A single glutamate stands out on this target: it is acidic, it lies beside a run of greasy helix side chains, and one loop of the binder crowds around it. The target is a Fido domain-containing protein from Candidatus Uhrbacteria, and the sequence shown may be only one domain of it. The binder is a nanobody, a single antibody domain that makes most of its contacts through three loops, CDR1, CDR2 and CDR3.

Target: MIRYLDLEFVRLTIIPVIRNIFEQYHEPVPQYEDDIDGLRKLEGCLERVKFQYYSTLVSKAAALFISINLGHYFSNGNKRLALGVLVTFLVENHVHFLNLSSESYQQLITDLFPYYMVLHEQQLTGLDYGYYHLAVAVADSKRAGMLHETLKQRVEAFILATTDAERANSH

Starting binder: QVQLQESGGGLVQAGGSLRLSCKASGISSNVFLWTWYRQAPGKERELVALIMLSFFSSTVDSVKGRFTISRDNVQNTVYLEMNNLKPEDTAVYYCNARESYRDPAYWGQGTQVTVSS

The predicted pose of the binder on its target:
């Protein structure tokens, strides 16, 4: 049985962490709670992935991530929200992240999102490196002209290559 | 059995520094969410810092700029670097680990930090 996230769960667990991150980096803090239309769009996304059209855990995870990352639900903070929702949805469904090197993540990002270029040294390693760059690569996909169906397949492939998601629901 | 072992506490003069560590054993995967709490005598346990991914971390206002949380996924360990310590930071510090939000958390036994004036 898949554990879904609802709006109240996201508002109580993920949104506060993201707001604190923006404060720590002195960035304009996202006004999630004051954006009724944005919250309605987020709730719609969280409910939509429950439908049979998204037949697998990985398909649901990819749909959440892409819709929130690209959907312009809020004026800022959409990439970080998408990432927080993705990682949380996976771990709530007992998905474990494989212990891959930063080089393996870099190769995977390059293979799946060839338009994306990592230009500067990063302090991130392993899992942190991979999922940070996934969020940025997906955000750039429209500018790069990647078709939505292709993007979805590439995000699904990334999740399958970096986690045990195929095995997590066999119990 | 999952076990959390804190270390690095002790007695330090005001203005000093300590580095707390907490290592998880018996867990099959990386900890999703690490949290440090502290409890001073006669007070309620309070959140100090949390870290989900290395770039998804926060500290409470009272320690902002002085404490830094970090994690080592290879060692399955979380750290709390505490600088410019004040007598008000005197407390037992507890680490907390979660594999998910809706599954039970694991708690360490705590480590004493005492800051003398």
């Amino acid at each position: 049985m898949i554990r879904y996230l609802d709006l109240e769960f996201v508002r109580l667990t993920i949104i506060p962490v993201i707001r604190n991150i923006f404060e720590q980096y002195h960035e304009p803090v996202p006004q999630y709670e004051d954006d009724i239309d944005g919250l309605r769009k987020l709730e719609g996304c969280l409910e939509r992935v429950k439908f049979q059209y998204y037949s697998t855990l990985v398909s649901k995870a990819a749909a959440l991530f892409i819709s929130i990352n690209l959907g312009h639900y809020f004026s800022n903070g959409n990439k970080r929200l998408a990432l927080g929702v993705l990682v949380t949805f996976l771990v709530e469904n007992h998905v474990h992240f494989l212990n891959l090197s930063s080089e393996s993540y870099q190769q995977l990002i390059t293979d799946l999102f060839p338009y994306y270029m990592v230009l500067h040294e990063q302090q991130l390693t392993g899992l942190d490196y991979g999922y940070y760059h996934l969020a940025v690569a997906v955000a750039d996909s429209k500018r790069a002209g990647m078709l939505h169906e292709t993007l979805k397949q590439r995000v699904e492939a990334f999740i399958l290559a970096t986690t045990d998601a195929e095995r997590a629901n066999s119990h | 059995q999952v076990q959390l072992q804190e270390s690095g506490g002790g007695l330090v003069q005001a203005g000093g520094s300590l580095r707390l560590s907490c290592k998880a054993s018996g867990i099959s995967s990386n900890v999703f969410l690490w949290t440090w709490y502290r409890q001073a005598p006669g007070k309620e346990r309070e959140l100090v810092a949390l870290i989900m991914l290395s770039f998804f971390s926060s500290t409470v206002d009272s320690v902002k700029g002085r404490f830094t949380i970090s994690r080592d996924n290879v060692q399955n360990t979380v750290y709390l670097e505490m600088n410019n310590l004040k007598p008000e930071d005197t407390a037992v510090y507890y680490c907390n680990a979660r594999e998910s939000y809706r599954d039970p958390a694991y708690w360490g036994q705590g480590t004493q930090v005492t800051v003398s004036s």

Both chains are numbered straight through from their first residue, not by an antibody scheme. The glutamate is E92 of the target. In the starting model the binder's R102, in CDR3, forms a salt bridge with it, while S100 and Y101 lie against it. Next to it the target offers a greasy strip that includes V87, V91 and L127, bordered by polar T88 and acidic D128. The binder's F32, L53 and F55 cover parts of that strip, and its S54 hydrogen-bonds to D128. At the edges, the binder's D103 pairs with the target's R3, and its K64 with the target's E23.

Every verdict on binding below is a prediction, drawn from a score computed on a modelled interface; the structures are modelled too, and nothing here has been measured.

## Mutant 1: S58D

The mutation is in CDR2, where the binder's S58 rests against the target's N20. It swaps a small neutral side chain for a negatively charged one. The mutant is predicted to impair binding, so S58 stays. D58 still touches N20, and the only listed loss is a contact between the binder's F56 and the target's R80. A likely reason is that a charge is costlier to bury than a small hydroxyl, and N20 has no opposite charge to repay it.

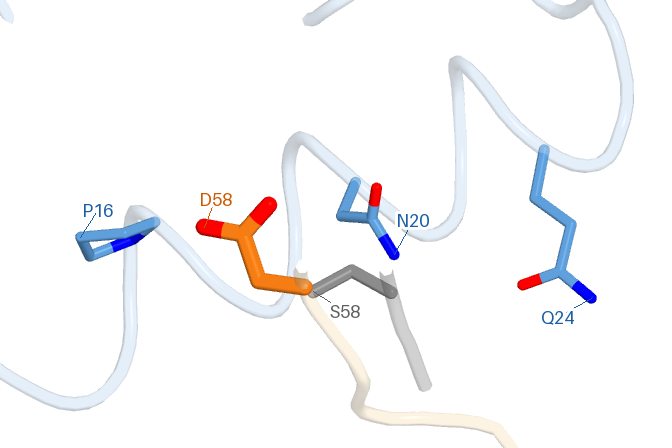
S58D in close-up, with the old side chain gray, the new one orange and the target's P16, N20 and Q24 blue. These views use one predicted model apiece and draw its polar contacts as dashes; the discussion ignores those that don't recur across predictions.

## Mutant 2: S28N and R102K

S28, in CDR1, touches nothing on the target. R102, in CDR3, does a great deal: it lies against R3, F9 and E92, its side chain hydrogen-bonds to the backbone of Y4 and forms a salt bridge with E92, and its own backbone hydrogen-bonds to E92. The pair is predicted to impair binding severely, and the best design so far is unchanged. N28 is as idle as S28 was. K102 keeps its backbone hydrogen bond and some contact with E92, but the salt bridge and the contacts with R3, Y4 and F9 are gone. Lysine is also positive, but its single amine probably cannot replace arginine's broader group. The contacts point to position 102, though the two mutations were not tested apart.

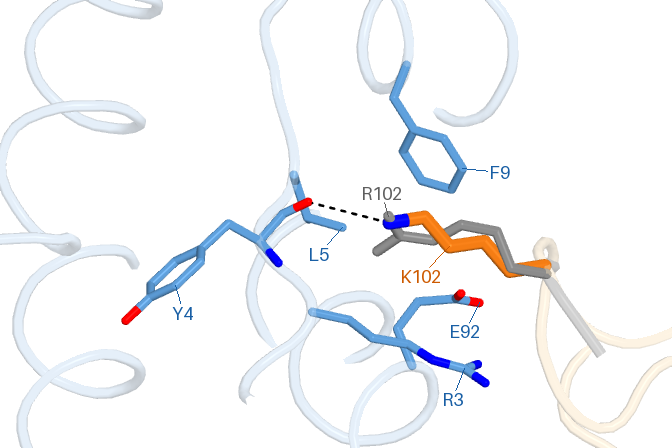
R102K in close-up, with the target's R3, Y4, L5, F9 and E92.

## Mutant 3: Y101Q

Y101, in CDR3, packs against F9, T13 and T88. Its side chain hydrogen-bonds to the backbone of T13, and its backbone to E92. Replacing it with glutamine is predicted to impair binding by a wide margin, and Y101 is kept. Q101 still reaches F9 and T13 and keeps the backbone hydrogen bond to E92, but it loses T88 and the hydrogen bond to T13. Glutamine has neither the aromatic ring nor the hydroxyl of tyrosine, which probably explains much of the drop.

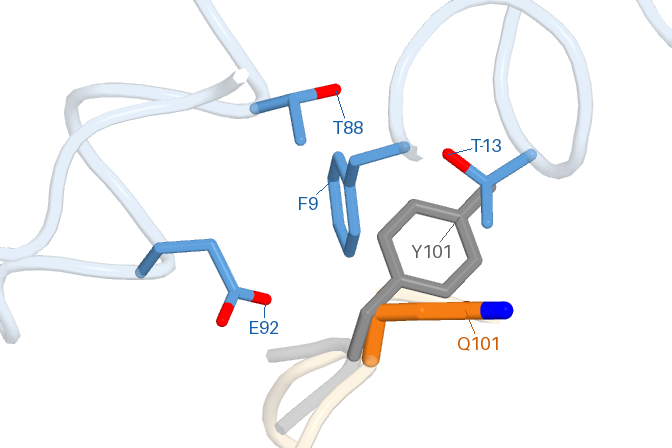
Y101Q in close-up, with the target's F9, T13, T88 and E92.

## Mutant 4: E99V

E99, also in CDR3, only grazes the target's V91. Valine removes its negative charge and offers a greasy side chain instead. Binding is predicted to be greatly impaired, so E99 remains. V99 grazes V91 just as E99 did, so the position's own contacts explain nothing. The losses are next door: S100 no longer touches E92, R102 loses its backbone hydrogen bond to E92, and D103 loses its salt bridge with R3. The mutation may act by disturbing the loop.

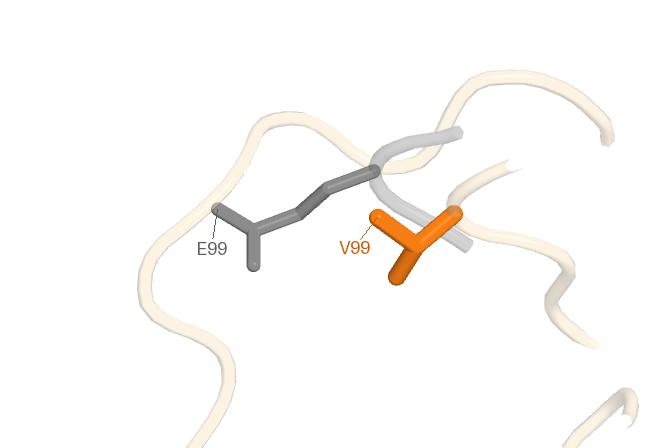
E99V in close-up, with no target residue near enough to be drawn.

## Mutant 5: S29F and L53F

S29, in CDR1, sits against the target's H96. L53, in CDR2, touches only L127. Both become phenylalanine. This mutant is predicted to improve binding, and F29 and F53 are carried forward in the new best design so far. F29 still meets H96, while F53 now spans L83, V87, L127, D128 and Y131. The larger, greasy ring at position 53 probably covers more of the strip. Since the mutations came together, the share owed to each is unknown.

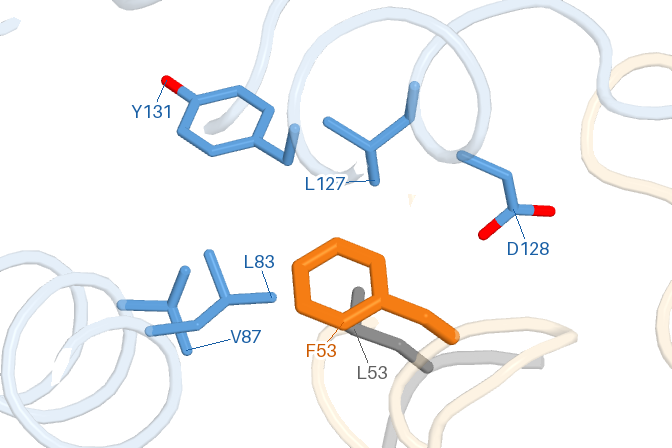
L53F in close-up, with the target's L83, V87, L127, D128 and Y131.

## Mutant 6: F55W and Y101H

F55, in CDR2, packs against L83, L124, D128 and Y132. Y101 holds F9, T13 and T88, with its backbone bonded to E92. One aromatic replaces another at each position. The mutant is predicted to impair binding, and neither mutation is kept. W55 gains a hydrogen bond to the backbone of D128 but gives up Y132; H101 gives up T88. Histidine is smaller and more polar than tyrosine, which may contribute, but the pair cannot be separated.

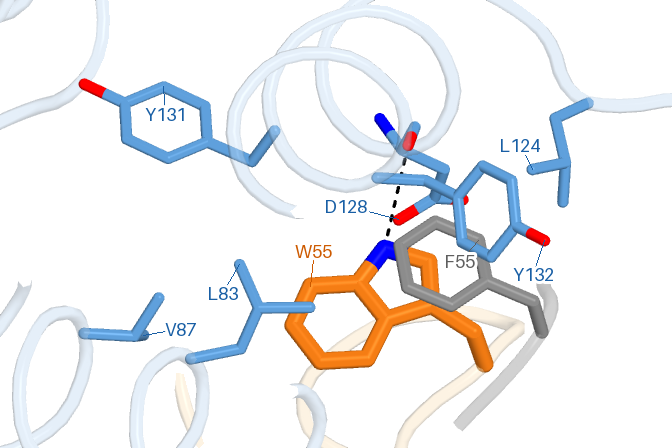
F55W in close-up, with the target's L83, V87, L124, D128, Y131 and Y132.

## Mutant 7: S28H

S28 now comes just within reach of the target's N99, and no more. Histidine is much larger. Predicted binding is essentially unchanged, so the best design so far stands as it was. H28 finds no lasting partner on the target. Two hydrogen bonds elsewhere disappear from the model, one between the backbones of the binder's N30 and the target's F97, the other from the binder's N73 to D128. The simplest inference is that this position faces too little of the target to matter much.

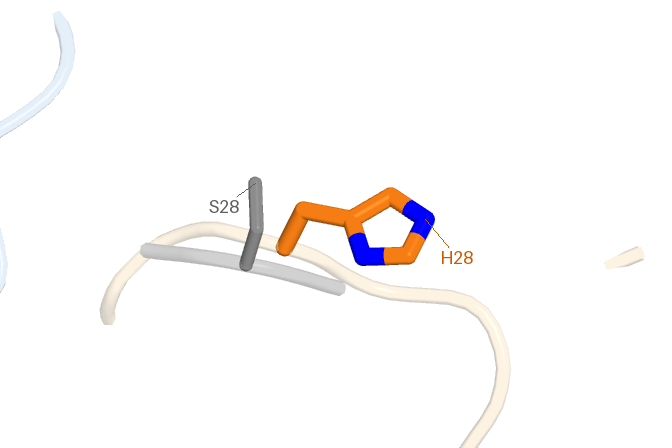
S28H in close-up, with no target residue near enough to be drawn.

## Mutant 8: F55R and Y101F

F55 still covers L83, L124, D128 and Y132, and Y101 still covers F9, T13 and T88. The first mutation brings in a positive charge; the second removes only a hydroxyl. Together they are predicted to impair binding severely, and both are dropped. R55 keeps L124 alone and lies close to the target's R80, while F101 keeps all the listed contacts of Y101. Two positive charges repel, so R55 is a plausible culprit, but this mutant cannot clear F101.

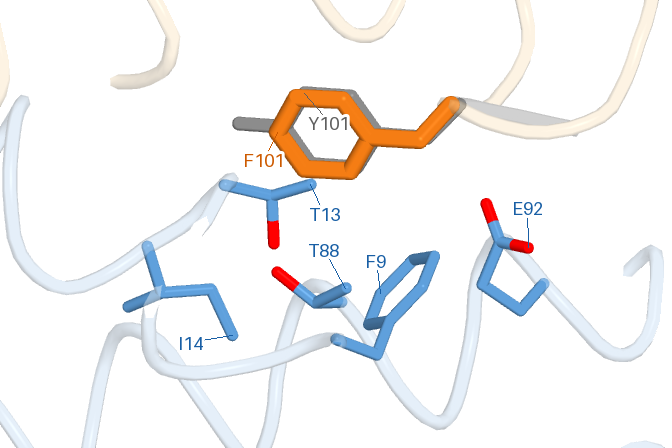
Y101F in close-up, with the target's F9, T13, I14, T88 and E92.

## Mutant 9: F32M

F32, in CDR1, packs against V87, T88 and V91. Methionine is also greasy, but slimmer and more flexible. The change is predicted to improve binding, and M32 joins F29 and F53 in the best design so far. M32 itself touches V91 and F97, having let go of V87 and T88. Its neighbors gain: the binder's M52 reaches T88, F53 reaches F97, and F55 reaches Y131. Perhaps the slimmer side chain leaves them room to settle.

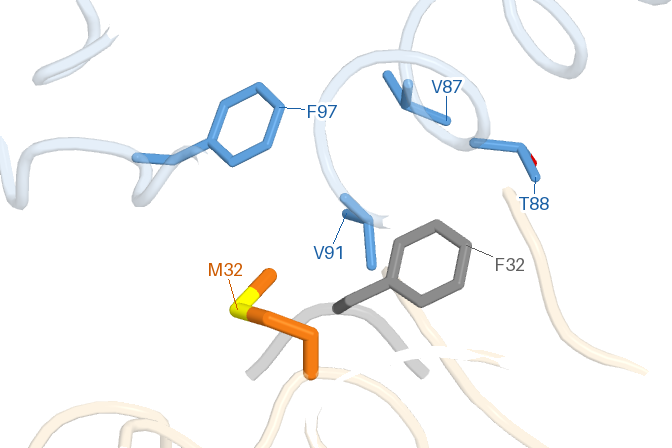
F32M in close-up, with the target's V87, T88, V91 and F97.

## Mutant 10: F55Y and T59S

F55 now lies against V87, D128 and Y131. T59, at the end of CDR2, gives a backbone hydrogen bond to N20. Tyrosine adds a hydroxyl at 55, and serine removes a methyl at 59. Binding is predicted to be greatly impaired, and F55 and T59 stay. Y55 turns to R80, with a hydrogen bond and close contact, and also touches Y132, but it leaves V87, D128 and Y131. S59 loses the bond to N20. The added hydroxyl may suit this greasy spot poorly, though either mutation could be responsible.

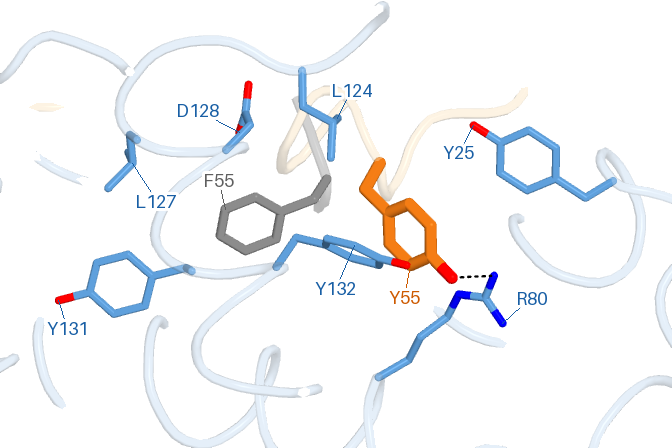
F55Y in close-up, with the target's Y25, R80, L124, L127, D128, Y131 and Y132.

## Mutant 11: Y101F

Here the loss of the tyrosine hydroxyl is tested alone. Y101 packs against F9, T13, T88 and E92, and its backbone hydrogen-bonds to E92. The mutant is predicted to impair binding severely, so Y101 is retained. F101 keeps the backbone bond and every packing partner except E92. Since only the hydroxyl differs, a polar group seems to be needed here as well as a ring. The contacts at this position change too little to account for so large a drop.

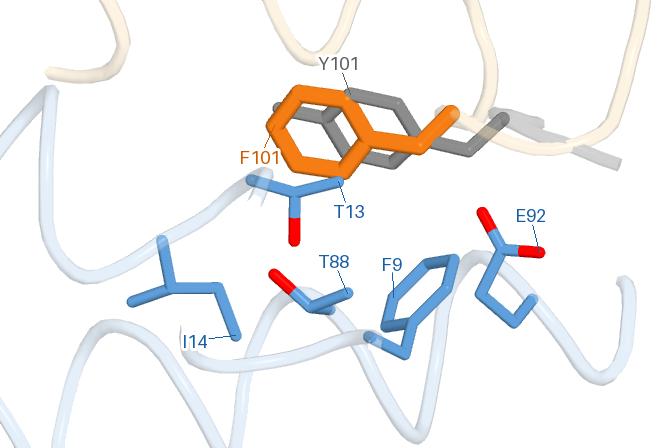
Y101F in close-up, with the target's F9, T13, I14, T88 and E92.

## Mutant 12: F53L and E99L

F53 covers V87, F97 and L127, and E99 now rests against H94. Both become leucine. The mutant is predicted to impair binding, and both mutations are discarded. L53 keeps V87 and L127 but loses F97, and L99 touches nothing. Leucine is smaller than phenylalanine, which fits the shorter reach at 53; how much each mutation costs is unresolved.

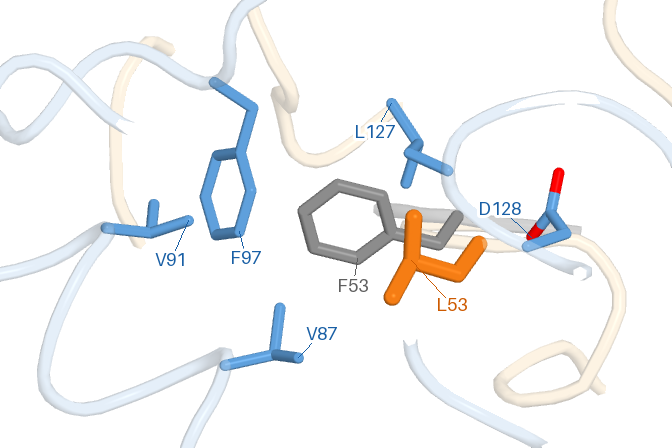
F53L in close-up, with the target's V87, V91, F97, L127 and D128.

## Mutant 13: N30R and M52L

N30, in CDR1, sits on H96. M52, in CDR2, packs against V87, T88 and V91. Arginine adds length and charge at 30, while leucine keeps 52 greasy. The pair is predicted to improve binding, and R30 and L52 enter the best design so far. R30 still sits on H96; L52 keeps V87 and V91 but not T88. Nearby, F29 gains N99 and L127, and V31 gains F97, while M32 loses V91 and F97. Leucine suits the two valines, but the contacts do not show which mutation brings the gain.

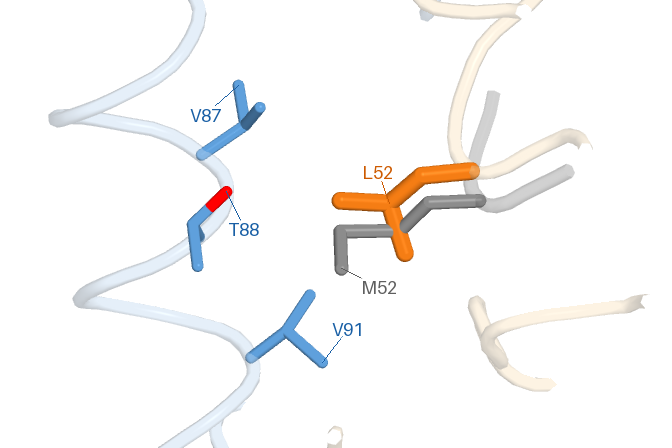
M52L in close-up, with the target's V87, T88 and V91.

## Mutant 14: F53L and D103W

F53 covers V87, F97, L127 and D128. D103, in CDR3, forms a salt bridge with R3 and a hydrogen bond to H94. The mutant is predicted to impair binding severely, and neither mutation is kept. The model does not settle on one reliable placement, so there are no new contacts to read. Tryptophan has no negative charge to pair with R3, a likely part of the cost, but L53 may share it.

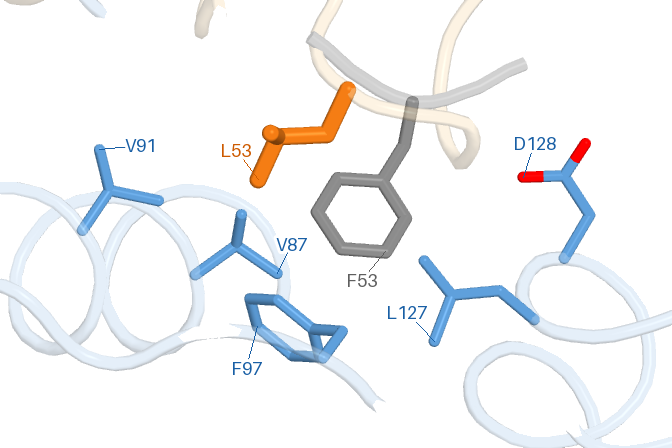
F53L in close-up, with the target's V87, V91, F97, L127 and D128.

## Mutant 15: Y101L

Y101 still holds F9, T13, T88 and E92. Leucine is greasy but has no ring and no hydroxyl. Predicted binding is again greatly impaired, and Y101 stays. The modelled placement is too uncertain to give contacts for L101. Greasiness alone is probably not enough at this position.

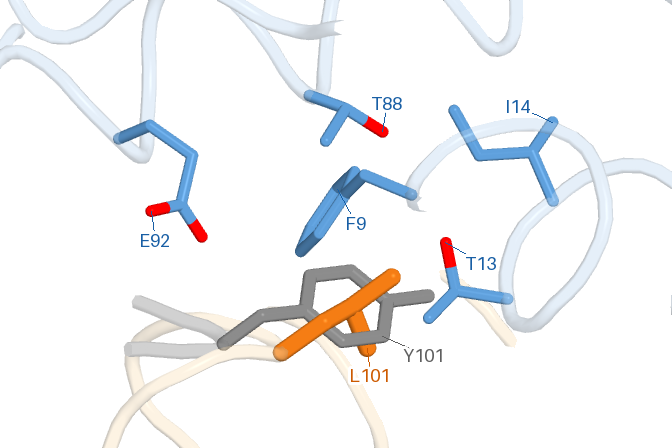
Y101L in close-up, with the target's F9, T13, I14, T88 and E92.

## Mutant 16: F53Y and F55Y

F53 lies on V87, F97, L127 and D128; F55 lies on L83, V87, D128, Y131 and Y132. Each gains a hydroxyl. Together they are predicted to impair binding severely, and both phenylalanines are kept. With no dependable placement in the model, the new contacts are unknown. Added polarity on a largely greasy surface is a reasonable explanation, but it cannot be assigned to one ring.

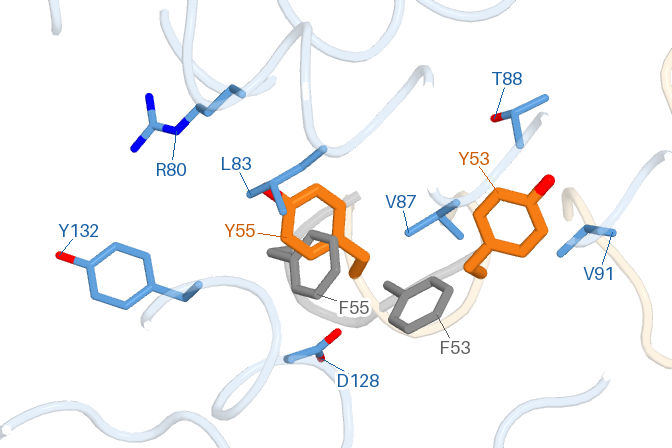
F55Y and F53Y in close-up, with the target's R80, L83, V87, T88, V91, D128 and Y132.

## Mutant 17: V31I and S100G

V31, in CDR1, packs against V91, F97 and L127. S100, in CDR3, hydrogen-bonds to R3 and touches V91 and E92. Isoleucine adds one carbon; glycine removes the side chain. The mutant is predicted to impair binding severely, and the best design so far is unchanged. I31 has no lasting contact, G100 only skims V91 and E92, and F29 loses N99 and L127. Glycine has no side chain with which to bond R3, a probable part of the loss, though V31I may matter as much.

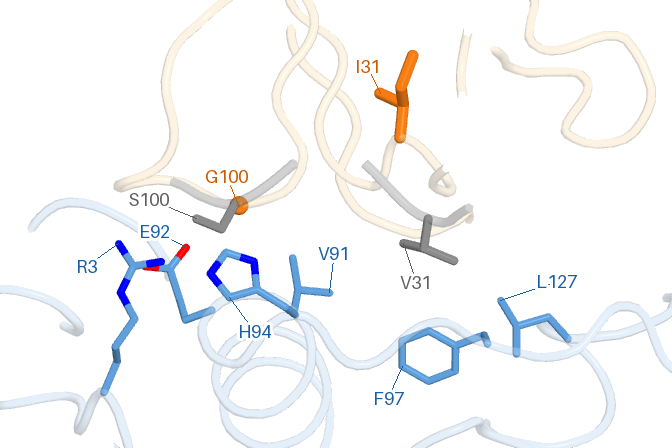
S100G and V31I in close-up, with the target's R3, V91, E92, H94, F97 and L127.

## The overall best

The best design overall is the one formed at mutant 13. It differs from the start by S29F, N30R, F32M, M52L and L53F, and is predicted to bind far better than the start.

Final binder: QVQLQESGGGLVQAGGSLRLSCKASGISFRVMLWTWYRQAPGKERELVALILFSFFSSTVDSVKGRFTISRDNVQNTVYLEMNNLKPEDTAVYYCNARESYRDPAYWGQGTQVTVSS

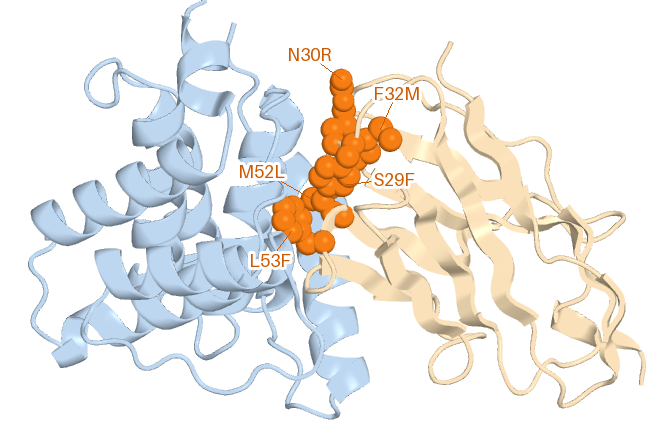
The whole final complex, with the target pale blue, the binder pale orange and the side chains that differ from the start shown as orange spheres.

## What this target wants from a binder

The predictions favor a greasy CDR2 and CDR1 surface over V87, V91, F97 and L127. Position 53 favors phenylalanine: leucine and tyrosine both fared worse, though always alongside another mutation. Position 55 also favors phenylalanine, with tryptophan, tyrosine and arginine all losing ground in pairs; a positive charge there risks meeting R80. Methionine at 32 is favored over phenylalanine, and leucine is at least compatible with 52.

CDR3 calls for specific polar chemistry. Y101 is the clearest case, since glutamine, phenylalanine and leucine were each tested alone and each was predicted to be much worse: the site appears to want both ring and hydroxyl. R102 is favored opposite E92, and lysine looks like a poor substitute. D103 suits R3, and S100 can bond to it too, but their replacements were tested only in pairs. E99 is best left acidic, even though its own contacts do not say why.

At the edge, S58 is better left uncharged, while position 28 seems to matter little. S54, which bonds to D128, and K64, which pairs with E23, look useful in the model but were never varied. What the predictions advise against is added polarity on the greasy strip, lost charge partners for R3 and E92, and any trimming of Y101.